# Substitutions in a minibinder against dTDP-4-dehydrorhamnose 3,5-epimerase

The binder covers a surface made mostly of loops near the C-terminus of a bacterial dTDP-4-dehydrorhamnose 3,5-epimerase. This surface combines nonpolar side chains with exposed backbone and several basic residues.

Target sequence: MQFTQAELKGVWLIEPTPVIDDRGSFTRVFCEKEMADFGLATRFVQHSRSHSVRKGTLRGLHFQEEPHTEVKLVSCACGAIFDVVVDLRPNSPTRNRWLGFELTPENMKQVYIPAGFAHGFQTLTEDAEVSYLISQFYTPHAATGVRFNDPAFSINWPLMPTAMSERDRTWPLVRKLVS

Starting design, a helical minibinder of 94 residues: GSIAEETLKEMFENYPEEAEVLFKAEPGFFGELFLEYFAKFSPETQAEVLKIVKRLKELAEEAKKTKDPKKRRKLEEEYQKLWDKLWEIFQKAQ

Predicted structure:
Amino acid sequence: MQFTQAELKGVWLIEPTPVIDDRGSFTRVFCEKEMADFGLATRFVQHSRSHSVRKGTLRGLHFQEEPHTEVKLVSCACGAIFDVVVDLRPNSPTRNRWLGFELTPENMKQVYIPAGFAHGFQTLTEDAEVSYLISQFYTPHAATGVRFNDPAFSINWPLMPTAMSERDRTWPLVRKLVS
Amino acid sequence: GSIAEETLKEMFENYPEEAEVLFKAEPGFFGELFLEYFAKFSPETQAEVLKIVKRLKELAEEAKKTKDPKKRRKLEEEYQKLWDKLWEIFQKAQ
Repeated sequence: MQFTQAELKGVWLIEPTPVIDDRGSFTRVFCEKEMADFGLATRFVQHSRSHSVRKGTLRGLHFQEEPHTEVKLVSCACGAIFDVVVDLRPNSPTRNRWLGFELTPENMKQVYIPAGFAHGFQTLTEDAEVSYLISQFYTPHAATGVRFNDPAFSINWPLMPTAMSERDRTWPLVRKLVS
Repeated sequence: GSIAEETLKEMFENYPEEAEVLFKAEPGFFGELFLEYFAKFSPETQAEVLKIVKRLKELAEEAKKTKDPKKRRKLEEEYQKLWDKLWEIFQKAQ
């Protein structure tokens, strides 16, 4: 697998390498040893999948508070998504900066999201499916978020949202969480 | 791609002030997929959308620089109202 550190320190783009023959392909999509060689988390205790019916569905921006912080490895299993990470680390020189990634089953791209980031995505197709490997158990009292359209981030979402939960529309602005 | 490049060229020809603001936004994904959907709007709706997006960017930048908490909250409230208006425009087009 090819590992590239993104512009926001601690975020990685992981690109699996297909082995192709006359039958099709075989692709290793996770290797504990390769992750460890880059100093990345290797233990993912919850594996989840979401399905979103409508193109433009927006989920996020989610994180869990200390001491229940999460590392996430995110990929697109069906359709296409615009995956977004936001740096919320209190003393980071890139705090409130964001990155977006187009993830598809065809490009096989995966985003490694360290603790201290909020995560969300917008679907670019109907019936998109997202795969998550998460290093921490879901902890309801620690599960929280920041708002997708917070002017402190100014995220360039590719579409207007077509579906969002009420909770995702009403997360606090970031200035109310950390200051 | 080439579709995004064509749409950007048309935006600079038809909406030079708005295109300047949008083109100087954070480099990346915003332009290609947004431009694909934008290109489907009528010219009148395109002009309205660009005006709103330009104002949203200006409000966000001003809110980041403003030290007065009351002024900052007012800027954030205007930002949220314009975002809601933009959302309504897209909902009507569906």

All structures and effects on binding are computed, and none has been tested by experiment. Each variant is compared with its parent, the best design up to that point.

## 1. F90Y

F90Y is predicted to destabilize the complex. In the parent, Phe90 of binder helix 5 rests against target Met160, whereas the variant cannot be placed on the target with confidence. Tyrosine adds only a hydroxyl, which suggests that a polar group is poorly tolerated at this nonpolar contact.

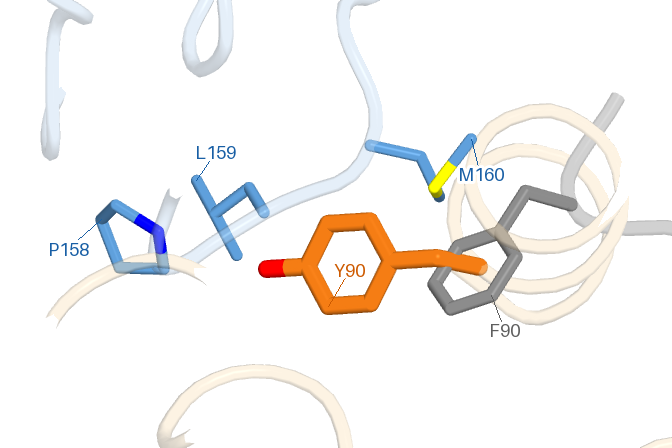
F90Y, laid onto the parent's pose near target Pro158, Leu159 and Met160, with the old side chain gray, the new one orange and target residues blue. In every panel, a dashed line is a polar contact in that particular model; only those that persist from model to model count as bonds in the text.

## 2. F30H

The F30H variant ranks lower than the parent. Phe30 lies in a binder loop and only grazes target Asn156 and Trp157, and the histidine variant has no reliable pose. Such light contacts do not explain the loss, although phenylalanine may help to shape the loop.

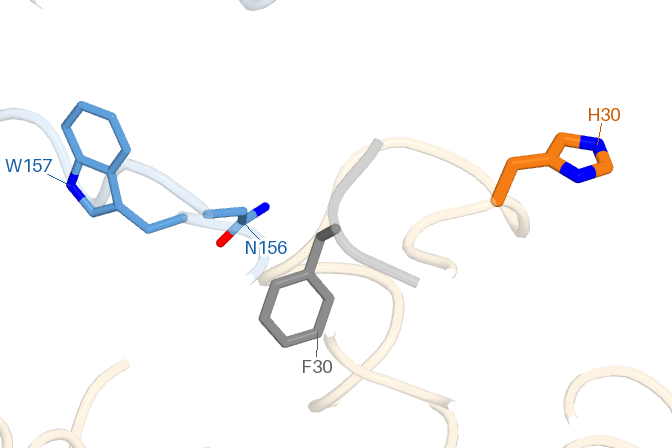
F30H, laid onto the parent's pose beside target Asn156 and Trp157.

## 3. F34L/Q94I

With F34L/Q94I, the design is less likely to bind, by the model. In the parent, Phe34 of helix 3 forms a backbone-to-backbone hydrogen bond with target Pro158, and the terminal Gln94 hydrogen-bonds to target Arg54. Leucine retains the backbone groups, while isoleucine lacks glutamine's polar amide, but the variant's placement is uncertain and neither substitution can be singled out.

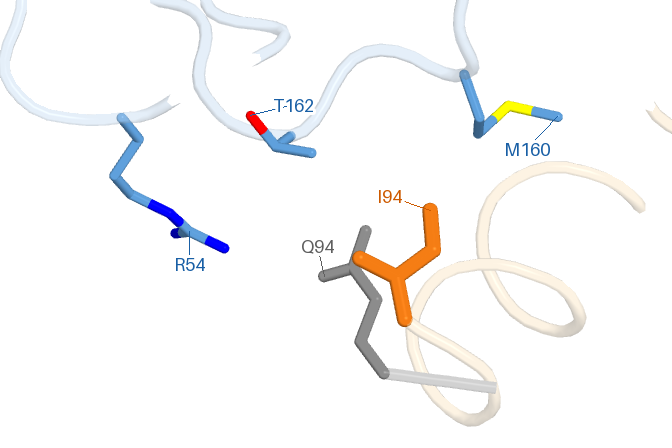
Q94I with target Arg54, Met160 and Thr162.

## 4. Q80W

Q80W ranks far lower than the parent. Gln80, in binder helix 5, hydrogen-bonds to target Asn149, and with tryptophan the model finds no dependable binding mode. The bulky indole probably fits poorly where a slender, flexible amide meets a polar partner.

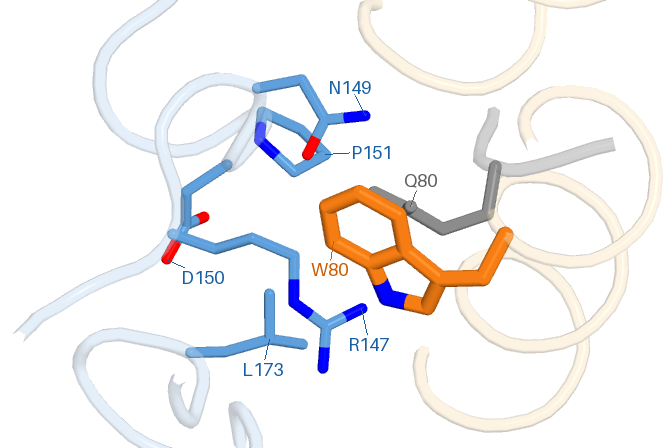
Q80W among target Arg147, Asn149, Asp150, Pro151 and Leu173.

## 5. Y37Q

Y37Q is predicted to stabilize the complex greatly. Tyr37, in binder helix 3, lies against target Lys55 and Leu159. Glutamine instead contacts target Leu159 and Met160 and hydrogen-bonds to the Met160 backbone, while binder Phe34 gains packing against the same methionine. The amide appears to suit this loop because it satisfies an exposed backbone group while keeping nonpolar contact. This variant becomes the parent.

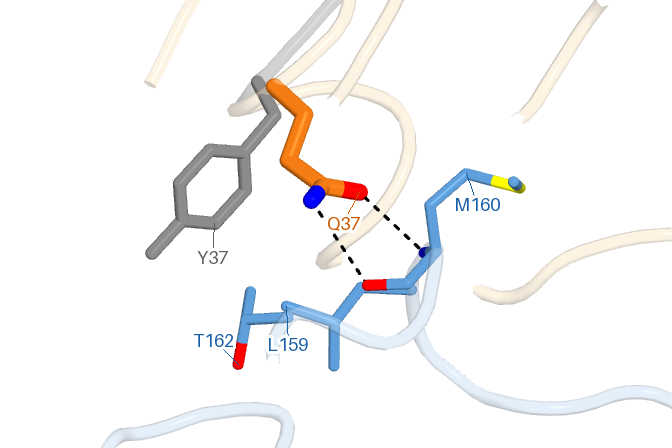
Y37Q with target Leu159, Met160 and Thr162, the old binder laid onto the new pose.

## 6. L33W/K64L

The model rates L33W/K64L as far less likely to bind. Binder Leu33, in helix 3, contacts target Lys55, Pro158 and Leu159, whereas tryptophan meets Leu159 and Met160. Binder Phe34 loses its backbone bond to target Pro158 and its Met160 contact, and binder Gln37 loses target Leu159.

In helix 4, binder Lys64 touches target Ala152 and hydrogen-bonds to Ser154, but leucine makes no lasting contact. Crowding by tryptophan and the loss of a hydrogen-bond donor may both contribute.

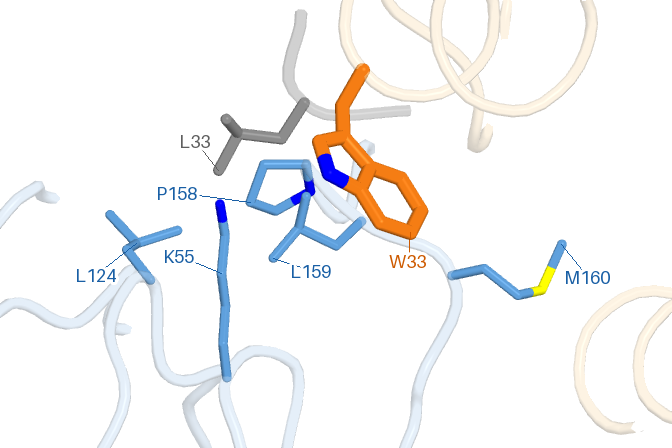
L33W with target Lys55, Leu124, Pro158, Leu159 and Met160.

## 7. P69E

P69E leaves the ranking essentially unchanged. Pro69, in binder helix 5, has no persistent contact with the target, and glutamate only brushes target Arg175. Binder Gln37 also loses its packing against target Met160. The new charge seems too peripheral to matter, and the parent is retained.

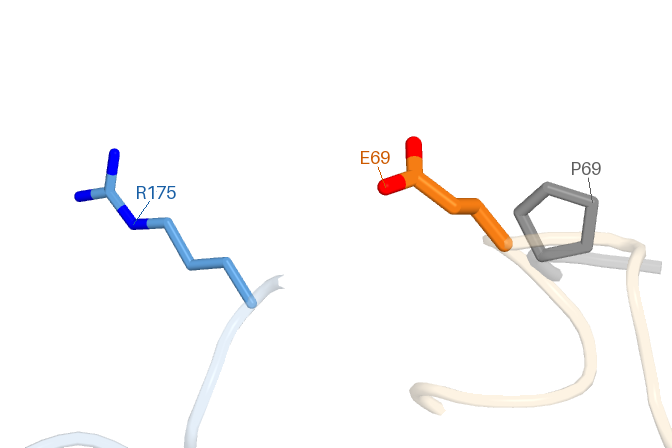
P69E beside target Arg175.

## 8. Y79N

Y79N is predicted to destabilize the complex severely. Tyr79 of binder helix 5 lies against target Pro151, and the asparagine variant yields no trustworthy pose. Aromatic rings often pack favorably against proline, and a short polar side chain probably cannot replace that surface.

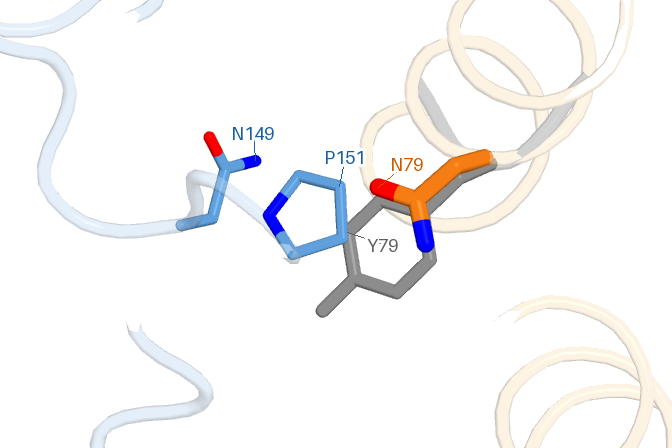
Y79N, laid onto the parent's pose near target Asn149 and Pro151.

## 9. K64R/P69E

K64R/P69E ranks higher than the parent. Like lysine, binder Arg64 hydrogen-bonds to target Ser154, but it trades packing against Ala152 for a hydrogen bond to the Pro151 backbone. Binder Glu69 again only skims target Arg175. Elsewhere, binder Tyr79 gains a bond to the backbone of target Asn149, and binder Phe34 loses target Met160.

Since P69E alone is neutral, the gain probably comes from arginine, whose guanidinium can reach several acceptors at once. Both substitutions are carried forward.

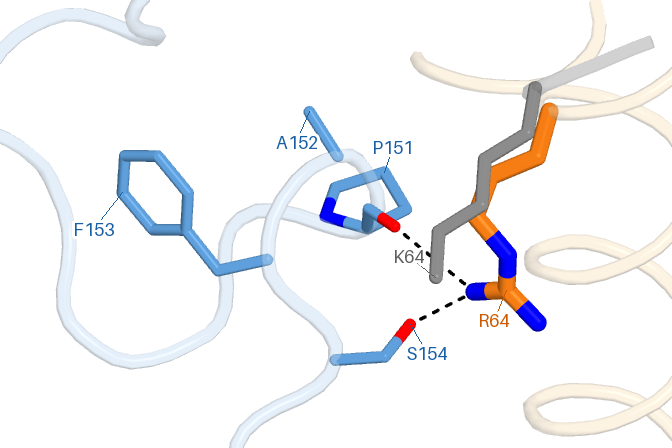
K64R with target Pro151, Ala152, Phe153 and Ser154.

## 10. R64E

By the model, R64E makes binding less likely. The hydrogen bonds from binder Arg64 to target Pro151 and Ser154 disappear, leaving glutamate with a glancing contact to target Arg175. A carboxylate cannot donate to a backbone carbonyl, which plausibly explains the decline. Farther away, binder Phe30 loses target Leu159, and binder Gly31 loses its backbone bonds to target Trp157 and Pro158.

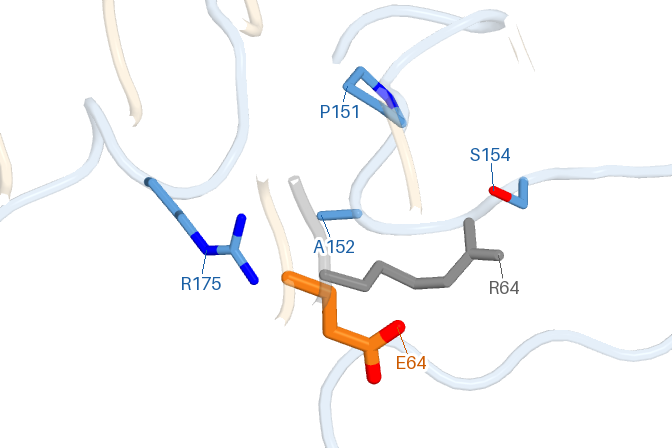
R64E with target Pro151, Ala152, Ser154 and Arg175.

## 11. Q37Y

Q37Y, which restores the starting tyrosine, ranks lower. The ring still touches target Leu159 but lacks glutamine's packing and hydrogen bond at Met160. Binder Phe30, Gly31 and Leu33 lose interactions with target Leu159, Pro158 and Leu124, respectively, and a new bond from binder Trp87 to the backbone of target Pro161 apparently does not compensate. The preference for glutamine therefore holds in this parent too.

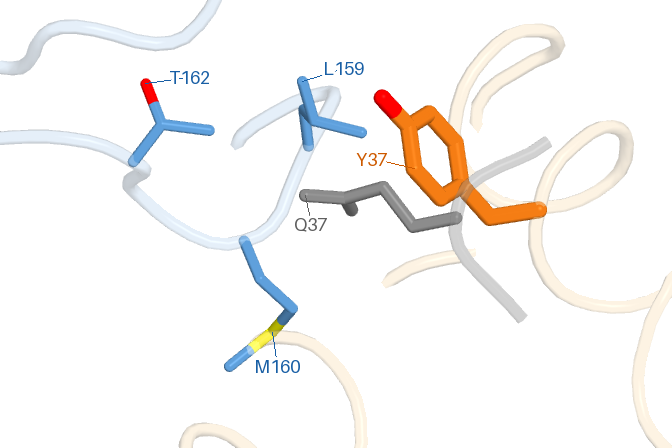
Q37Y with target Leu159, Met160 and Thr162.

## 12. Q37Y/R64K

Together, Q37Y/R64K are predicted to destabilize the complex strongly. Binder Tyr37 contacts only target Leu159, and binder Lys64 only target Ala152, so both positions lose their hydrogen bonds. The binder loop at Phe30 and Gly31 gives up its interactions with target Trp157, Pro158 and Leu159, although binder Trp87 again bonds to target Pro161. The drop exceeds that of Q37Y alone, suggesting that arginine's shape and donor groups matter beyond its positive charge.

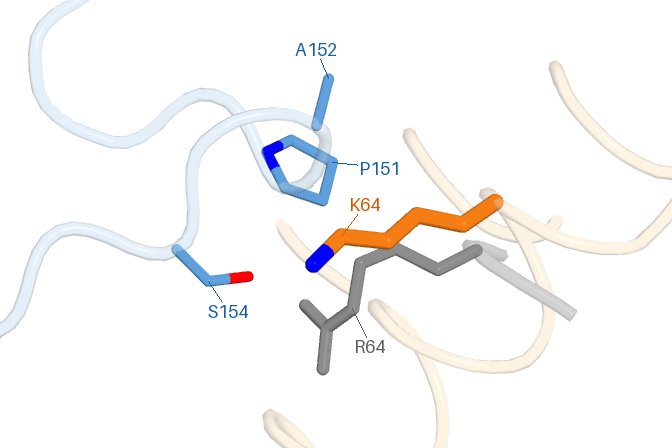
R64K with target Pro151, Ala152 and Ser154.

## 13. A63I

The A63I variant is more likely to bind, by the model. Ala63, in binder helix 4, has only marginal contact with target Arg175, whereas isoleucine reaches target Pro151. Binder Arg64 also gains packing against that proline, while binder Trp83 loses target Pro161. The larger branched side chain probably completes a nonpolar cradle around Pro151. This variant becomes the parent.

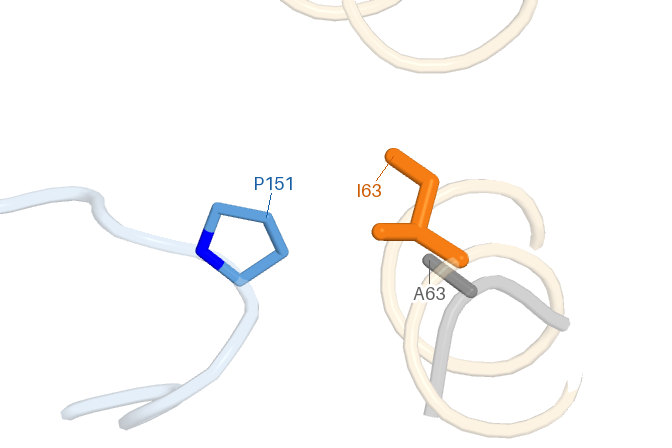
A63I beside target Pro151.

## 14. E69P

E69P has no appreciable effect on the predicted stability of the complex. In this parent, binder Glu69 forms a salt bridge with target Arg175, and proline removes it without adding a stable contact. The bridge seems to contribute little, perhaps because water competes for both charges. The parent keeps Glu69.

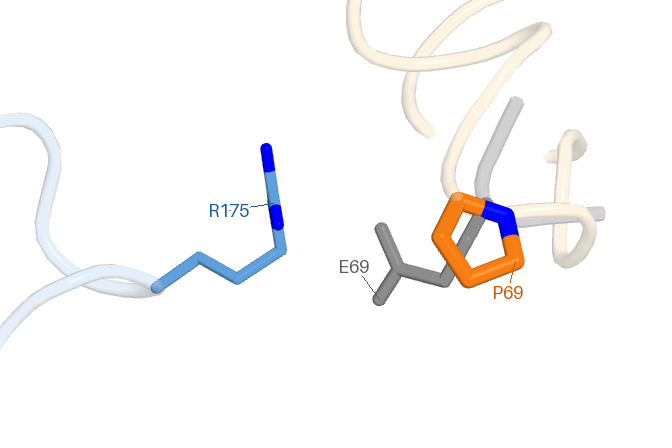
E69P beside target Arg175.

## 15. E32I/R73D

E32I/R73D ranks about level with the parent and is not carried forward. Binder position 32, in helix 3, scarcely reaches target Pro158 with either side chain. In helix 5, binder Asp73 replaces arginine's faint contact to target Arg175 with salt bridges to Arg175 and Lys176. However, binder Glu69 loses its own bridge to Arg175, and binder Leu33 loses target Lys55, so gains and losses may cancel.

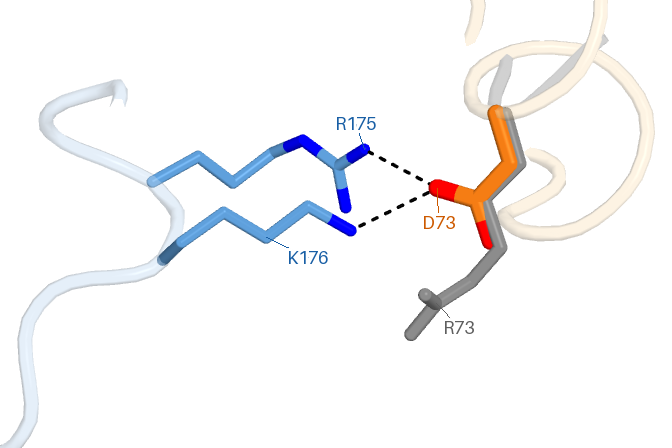
R73D with target Arg175 and Lys176.

## 16. G31L

G31L ranks far lower than the parent. Gly31, in the binder loop before helix 3, forms backbone-to-backbone hydrogen bonds with target Trp157 and Pro158, whereas leucine holds no consistent contact. Binder Phe30 loses target Leu159, and binder Leu33 loses target Lys55 and Pro158, although binder Trp83 regains target Pro161. Glycine probably permits a close approach or a backbone conformation that leucine prevents.

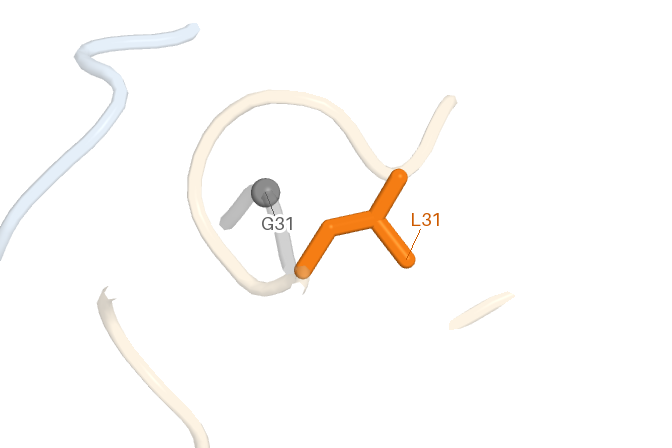
G31L, with the old binder laid onto the new pose and no target residue near enough to be drawn.

## The highest-ranked design

Variant 13 is the best overall. It carries Y37Q/A63I/K64R/P69E, ranks far higher than the starting design and has a confidently predicted interface.

Final sequence: GSIAEETLKEMFENYPEEAEVLFKAEPGFFGELFLEQFAKFSPETQAEVLKIVKRLKELAEEIRKTKDEKKRRKLEEEYQKLWDKLWEIFQKAQ

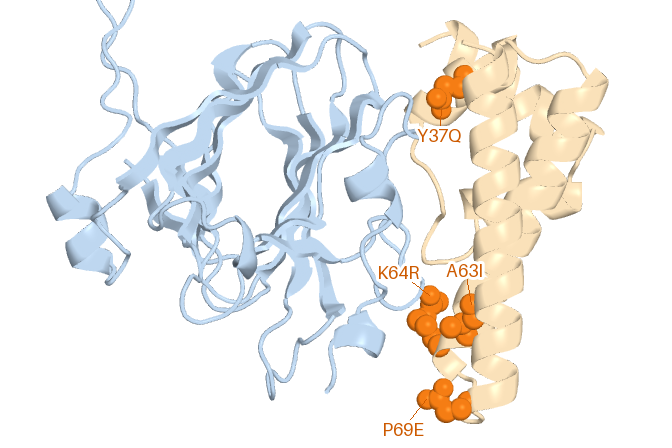
The final complex, with the target pale blue, the binder pale orange and side chains that differ from the start as orange spheres.

## What the target asks of a binder

The predictions favor hydrogen bonds to the exposed backbone of the target loop from Asn149 to Thr162. Glutamine suits binder position 37, facing target Met160, and arginine suits position 64, facing target Pro151 and Ser154. Glycine at binder position 31 appears to let the two backbones pair directly.

Nonpolar packing surrounds these bonds. Target Pro151 is best covered by an aromatic ring at binder position 79 and isoleucine at 63. Target Met160 meets binder Phe30, Trp83, Leu86, Trp87 and Phe90, though only the two phenylalanines are probed by substitution. Binder Leu33 lies against target Pro158 and Leu159, and binder Gln80 supplies a polar contact, to target Arg147 in the final design.

The predictions disfavor tyrosine at binder positions 37 and 90, histidine at 30, asparagine at 79, and glutamate or lysine at 64. Added bulk is costly at binder positions 31 and 80, and possibly at 33. Extra salt bridges to target Arg175 and Lys176 bring no evident gain in predicted binding.